Redesigning a nanobody against a Methanomicrobiales glutaredoxin domain

A tryptophan in a loop, with aliphatic side chains and several aspartates nearby, was the most distinctive residue of the site on this target, a glutaredoxin domain-containing protein from Methanomicrobiales. All structures and changes in binding described here came from computation, not experiment.

The target sequence: MAEVIVYSQKEHPQCEELKGVLREQGVSYREINIHNPEAVIALKEQGCTALEPPVISVRSGNRIQNVLTNDDLFWDGTLIREAVLDLAGKTSSVIT

The starting nanobody: EVQLVESGGGLVQAGGSLRLSCVASGITLGNYRVAWYRQPPGNERDWVATIVVEVTRYADSVKGRFTVSRDNAKNTLYLQMNSLEPEDTATYYCWDNRRKIWGQGTLVTVSS

A model of the two together, with the target as the first chain:
Amino acid sequence: MAEVIVYSQKEHPQCEELKGVLREQGVSYREINIHNPEAVIALKEQGCTALEPPVISVRSGNRIQNVLTNDDLFWDGTLIREAVLDLAGKTSSVIT
Amino acid sequence: EVQLVESGGGLVQAGGSLRLSCVASGITLGNYRVAWYRQPPGNERDWVATIVVEVTRYADSVKGRFTVSRDNAKNTLYLQMNSLEPEDTATYYCWDNRRKIWGQGTLVTVSS
Repeated sequence: MAEVIVYSQKEHPQCEELKGVLREQGVSYREINIHNPEAVIALKEQGCTALEPPVISVRSGNRIQNVLTNDDLFWDGTLIREAVLDLAGKTSSVIT
Repeated sequence: EVQLVESGGGLVQAGGSLRLSCVASGITLGNYRVAWYRQPPGNERDWVATIVVEVTRYADSVKGRFTVSRDNAKNTLYLQMNSLEPEDTATYYCWDNRRKIWGQGTLVTVSS
């Protein structure tokens, strides 16, 4: 069973956009402030030193799995919804 | 030591195909954003294709001809190039978005 973690910051439009997509698709997630010491340690252990929120992490079992940073999630300021949903185990949206 | 090493470039005739590989060492590629760029002779480096998880995007000039893919078991990014045109002649680079590093490049020359 996958665990979805969103590393976020208050009053951050891109964080709200990511969380909105997850909620819209019924994806359960935990939210941790990205500046929380535990979050910083967890992200460094996954080879991530970026502190630009949002960051999404998906864990399956005991293995370090997938971390997507702000730079991975947003292409030219646009959230790549399909990548988020694929990472969280949802089907991709209809392509036009 | 973190490195990206491209291979598979060479001389090919127009209409031909090549498959480029980018092997990462010192890191696991995972599902984060990685991309291919190319630099035609005497020009700036241009974006070619990007993959995040399984989502792909392509420059208009290569859509339908090029396919980017990733094999996480082999820690390798691929670019399948079909229906090559002389305008595809360039040095092709892979880009690791997590570490912000480039590979050394592999030269592709497409003759008419």

Residues are numbered sequentially along each chain, without an antibody scheme. In the starting model, the nanobody's R33 (CDR1), T50 and R57 (CDR2) lay against that tryptophan, W75. Its CDR2 valines 52, 53 and 55 covered a patch including the target's L68, I80 and A83, while N97, R98 and K100 in CDR3 addressed the target's D71 and D72. Each round was compared with the parent, the best design up to that point.

Round 1, V55→I/R98→K, was expected to reduce affinity sharply. In the parent, V55 rested on the target's I80, E82 and A83, and R98 paired with D72 while hydrogen-bonding to the V67 backbone. The variant could not be placed reliably. Lysine keeps the charge but lacks arginine's branched set of donors, which may have mattered, although the bulkier isoleucine could also have been responsible.

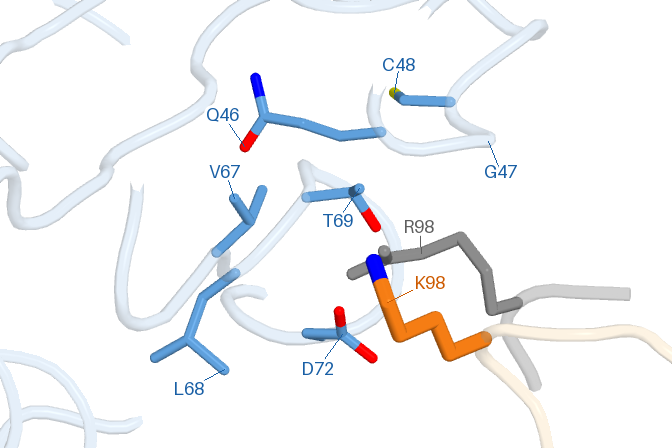
R98→K near the target's V67 and D72, with the old side chain gray, the new one orange and target residues blue. Each close-up shows one of several predicted models, with close polar atoms joined by dashes; the text follows the consensus of the predictions, so the two can differ.

In round 2, V52→N/R98→Y gave a far poorer predicted binder, with no dependable binding mode. Asparagine put a polar amide where valine had met the target's L68 and A83, and tyrosine could not supply the salt bridge to D72. Either might have been enough.

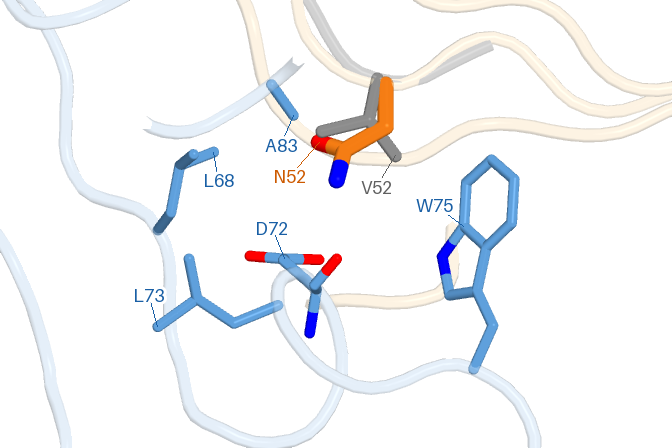
V52→N, laid onto the parent's pose, near the target's L68 and A83.

With T50→S/V53→I/R98→H/K100→S in round 3, the modelled interface deteriorated severely, and the pose became uncertain. The replacements shortened a neighbor of the target's W75, enlarged a neighbor of L68 and D86, and removed the basic partners of D72 and D71. The lost charge was a plausible cause, but was not isolated.

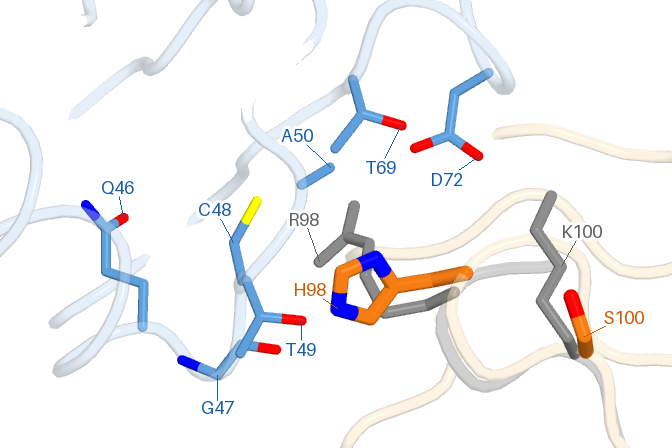
R98→H/K100→S, laid onto the parent's pose, near the target's A50, T69 and D72.

R57→K, in round 4, was computed to be unfavorable. Lysine still lay against W75, and the nanobody's R98 and R99 even gained contacts along the target's Q46–C48 stretch, so the contacts did not explain the decline.

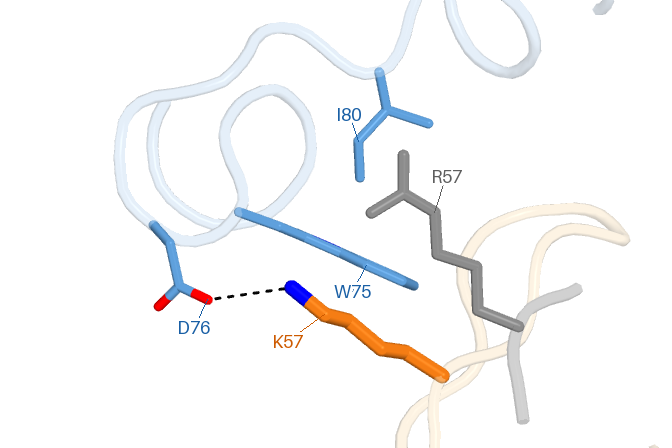
R57→K beside the target's W75, D76 and I80.

Round 5 tried Y32→L, which was expected to reduce affinity greatly and left no trustworthy pose. The CDR1 tyrosine had only grazed the target's V67, L68 and D72, too little to account for this. Its ring may have helped shape the loop.

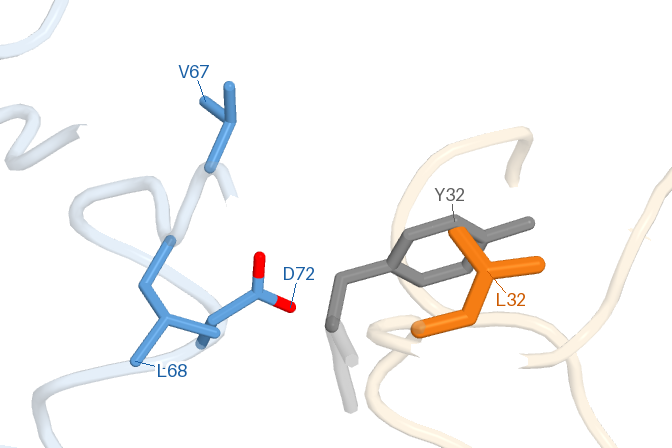
Y32→L near the target's V67, L68 and D72.

Y32→L/R33→W, in round 6, was also a far poorer predicted binder that could not be positioned with confidence. R33 had hydrogen-bonded to the target's D71 backbone and lain against D72 and W75, a mixed polar and stacking role suited to arginine. Since Y32→L alone had been so damaging, the tryptophan's share was unclear.

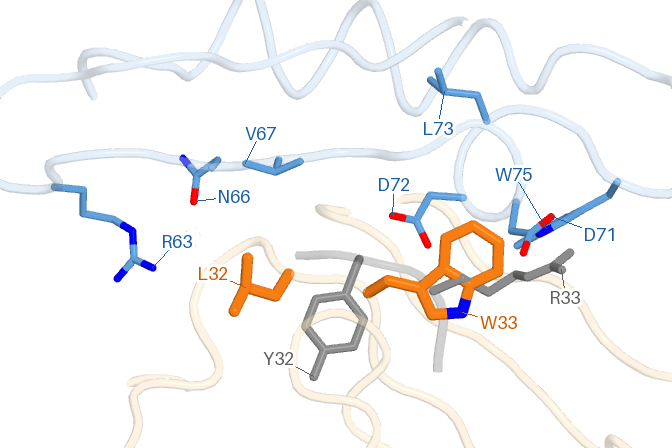
R33→W/Y32→L near the target's V67, D71, D72 and W75.

In round 7, N31→D/Y32→W made the modelled interface deteriorate. Aspartate kept the hydrogen bond to the target's N66, and tryptophan brushed the same residues as tyrosine. With contacts unchanged, extra negative charge near an acidic site was only a tentative explanation.

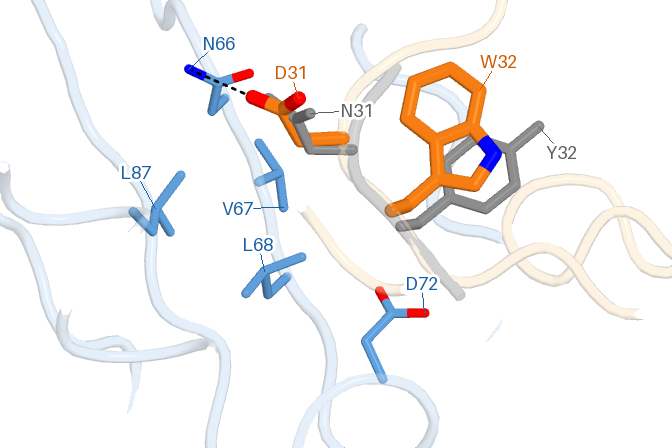
N31→D/Y32→W near the target's N66, V67, L68 and D72.

T50→N, in round 8, was expected to enhance affinity. Asparagine lay against the target's W75 as threonine had, and the nanobody's R98 gained contact with C48. A flat amide may fit an indole better than a branched side chain does, though the contacts did not establish that. This variant became the parent.

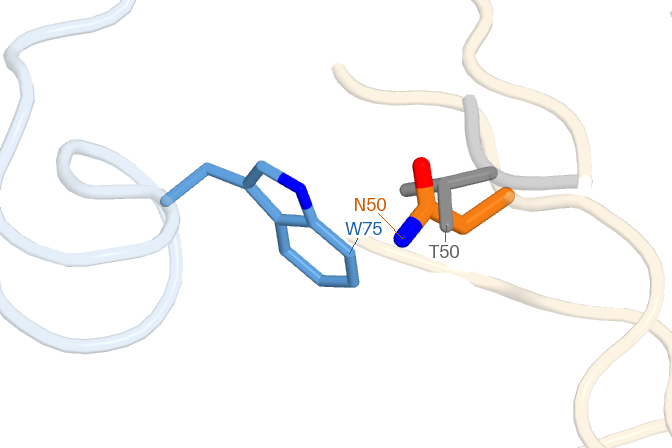
T50→N beside the target's W75.

Round 9, V52→F/E54→Q, was computed to be highly unfavorable, yielding no reliable pose. Glutamine removed a negative charge close to the target's D86, which seemed harmless in principle. The likelier difficulty was fitting a phenyl ring into valine's space against L68 and A83.

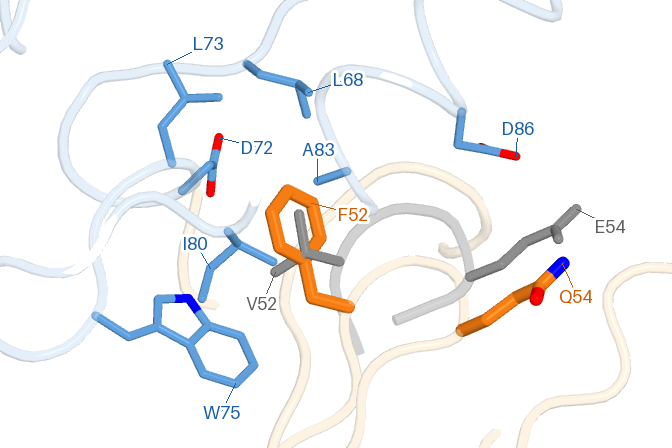
V52→F/E54→Q near the target's L68, A83 and D86.

Y32→R/E54→Q produced a poorer predicted binder in round 10. Q54 only skimmed the target's D86, and R32 lost tyrosine's light touch on V67. Although V52 now reached W75, the nanobody's framework W47 lost contact with that ring and N97 lost its hydrogen bond to D72. This rearrangement may have outweighed any relief of repulsion.

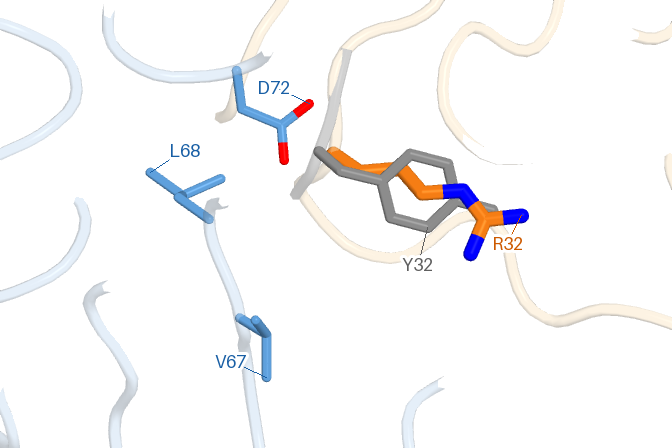
Y32→R near the target's V67, L68 and D72.

The modelled interface deteriorated badly in round 11, with Y32→F/R33→G, and no convincing pose emerged. Phenylalanine removed just a hydroxyl, whereas glycine deleted a side chain that had reached the target's D71 and F74 backbones and covered D72 and W75. Losing R33 was the more probable cause.

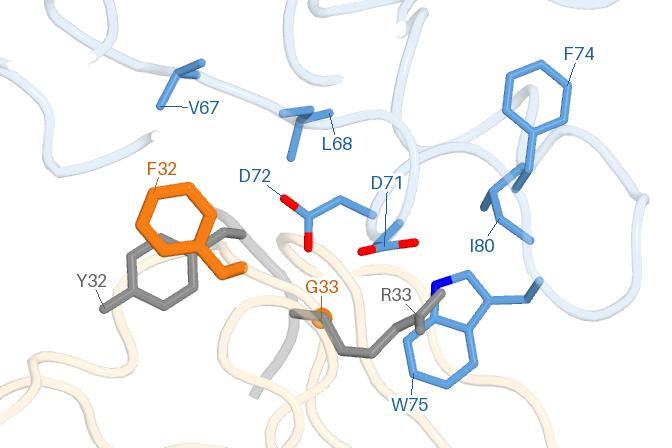
R33→G/Y32→F near the target's D71, D72, F74 and W75.

Round 12 brought N50→W/E54→S, computed to be favorable. The new indole kept contact with the target's W75 and extended to I80, presumably burying more nonpolar surface. Serine turned a like-charge encounter with D86 into a hydrogen bond. Both were carried forward in the new parent, though this round could not divide the credit.

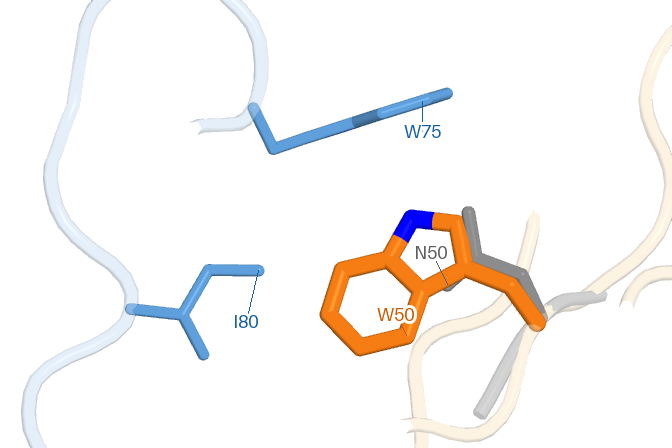
N50→W beside the target's W75 and I80.

R99→Q, in round 13, was expected to reduce affinity. Both side chains made only glancing contact with the target's G47, so nothing local explained it. The positive charge may have helped at longer range.

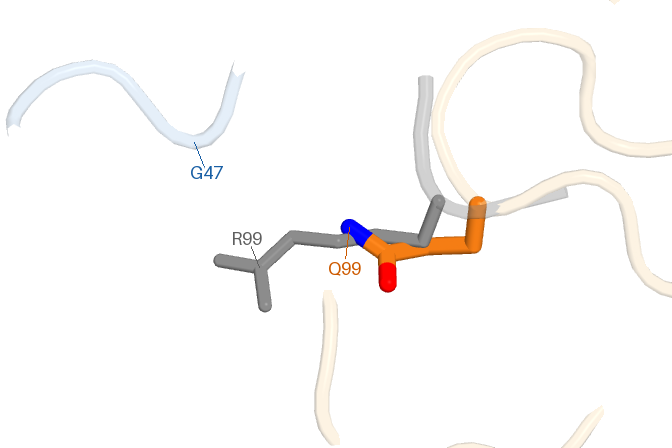
R99→Q near the target's G47.

In round 14, Y32→R/W50→Y/N97→H/R99→K gave a much poorer predicted binder. Tyrosine still reached the target's W75 and I80, but H97 rested on D71 instead of hydrogen-bonding to D72. R32 slipped from V67, K99 made no lasting contact, and the nanobody's R98 left C48. Looser CDR3 anchoring probably contributed, but no single replacement could be blamed.

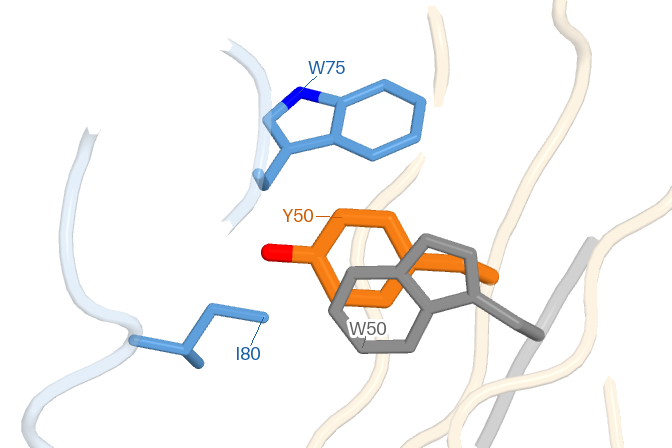
W50→Y beside the target's W75 and I80.

Round 15, R33→M/V52→K/V55→M/R98→S, was computed to be strongly unfavorable, and the binding mode was left undefined. It removed both arginines engaging the target's D72, put a charge against L68 and A83, and lengthened the side chain beside E82. Any of these could have disturbed the fit.

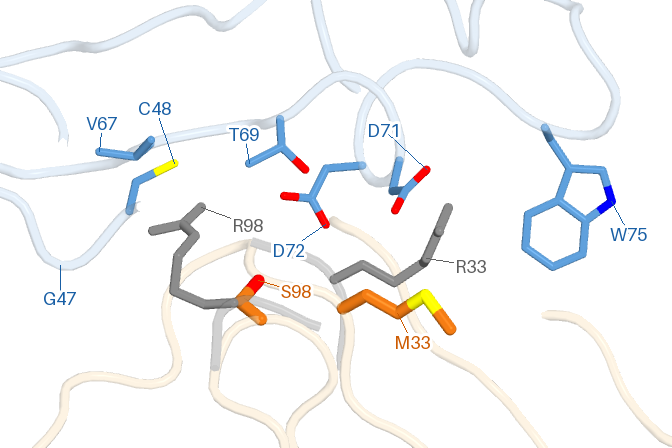
R98→S/R33→M near the target's V67, D71, D72 and W75.

W50→T, in round 16, was expected to reduce affinity substantially. Threonine still touched the target's W75 but fell short of I80, while the nanobody's W47 lost W75 and V52 lost A83. Because S54 remained, this reversion isolated the tryptophan's value in this parent and suggested that its bulk supported the surrounding packing.

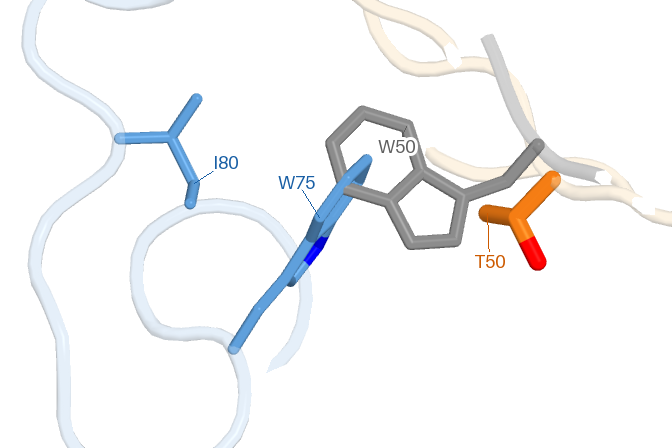
W50→T beside the target's W75 and I80.

With N31→K/Y32→W/R57→K/K100→Y in round 17, the modelled interface improved. Y100 exchanged a salt bridge to the target's D71 for a hydrogen bond and added contact with A50. K31 stayed against N66 but lost its hydrogen bond, W32 remained peripheral, and K57 settled on W75, which arginine had only grazed in this parent. Y100 offered an appealing explanation, but none of the four was isolated here. All were kept, including R57→K, which had been unfavorable alone in the starting design.

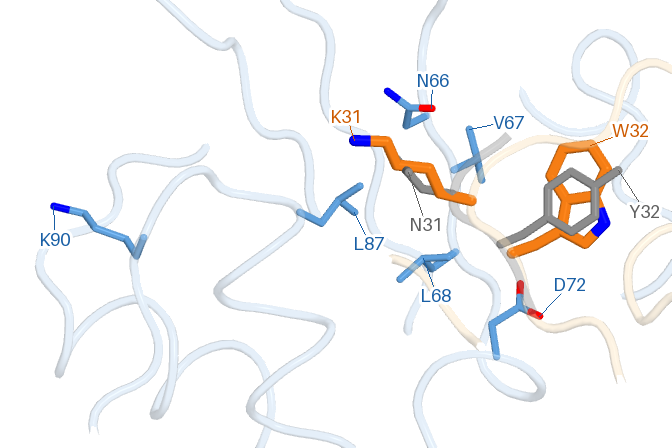
N31→K/Y32→W near the target's N66, V67, L68 and D72.

That variant was the best overall, a far better predicted binder than the start, with a confidently modelled interface. It carried N31→K/Y32→W/T50→W/E54→S/R57→K/K100→Y.

The final sequence: EVQLVESGGGLVQAGGSLRLSCVASGITLGKWRVAWYRQPPGNERDWVAWIVVSVTKYADSVKGRFTVSRDNAKNTLYLQMNSLEPEDTATYYCWDNRRYIWGQGTLVTVSS

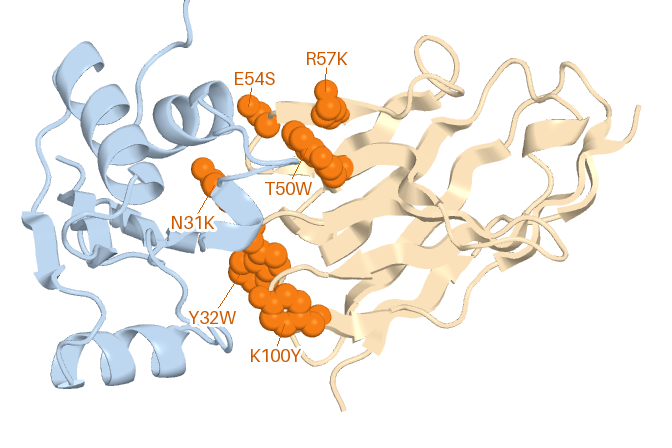
The final complex, with the target pale blue, the nanobody pale orange and side chains differing from the start as orange spheres.

The predictions favored a binder that surrounded the target's W75, above all with tryptophan at position 50 reaching on to I80, supported by W47 and R33. They favored valines at 52, 53 and 55 against the patch around L68 and A83, and a small neutral donor at 54 facing D86. Around the target's D71 and D72, the preferred set was R33, N97 and R98, combining positive charge with hydrogen bonds to side chains and backbone, while position 100 accepted tyrosine. Arginine at 99 and an aromatic residue at 32 were worth keeping despite their marginal contacts.

The clearest things to avoid were threonine in place of W50, leucine at 32 and glutamine at 99. Every variant that replaced R33, V52 or R98 also fared far worse in the predictions, though always alongside other replacements, so those warnings are less specific.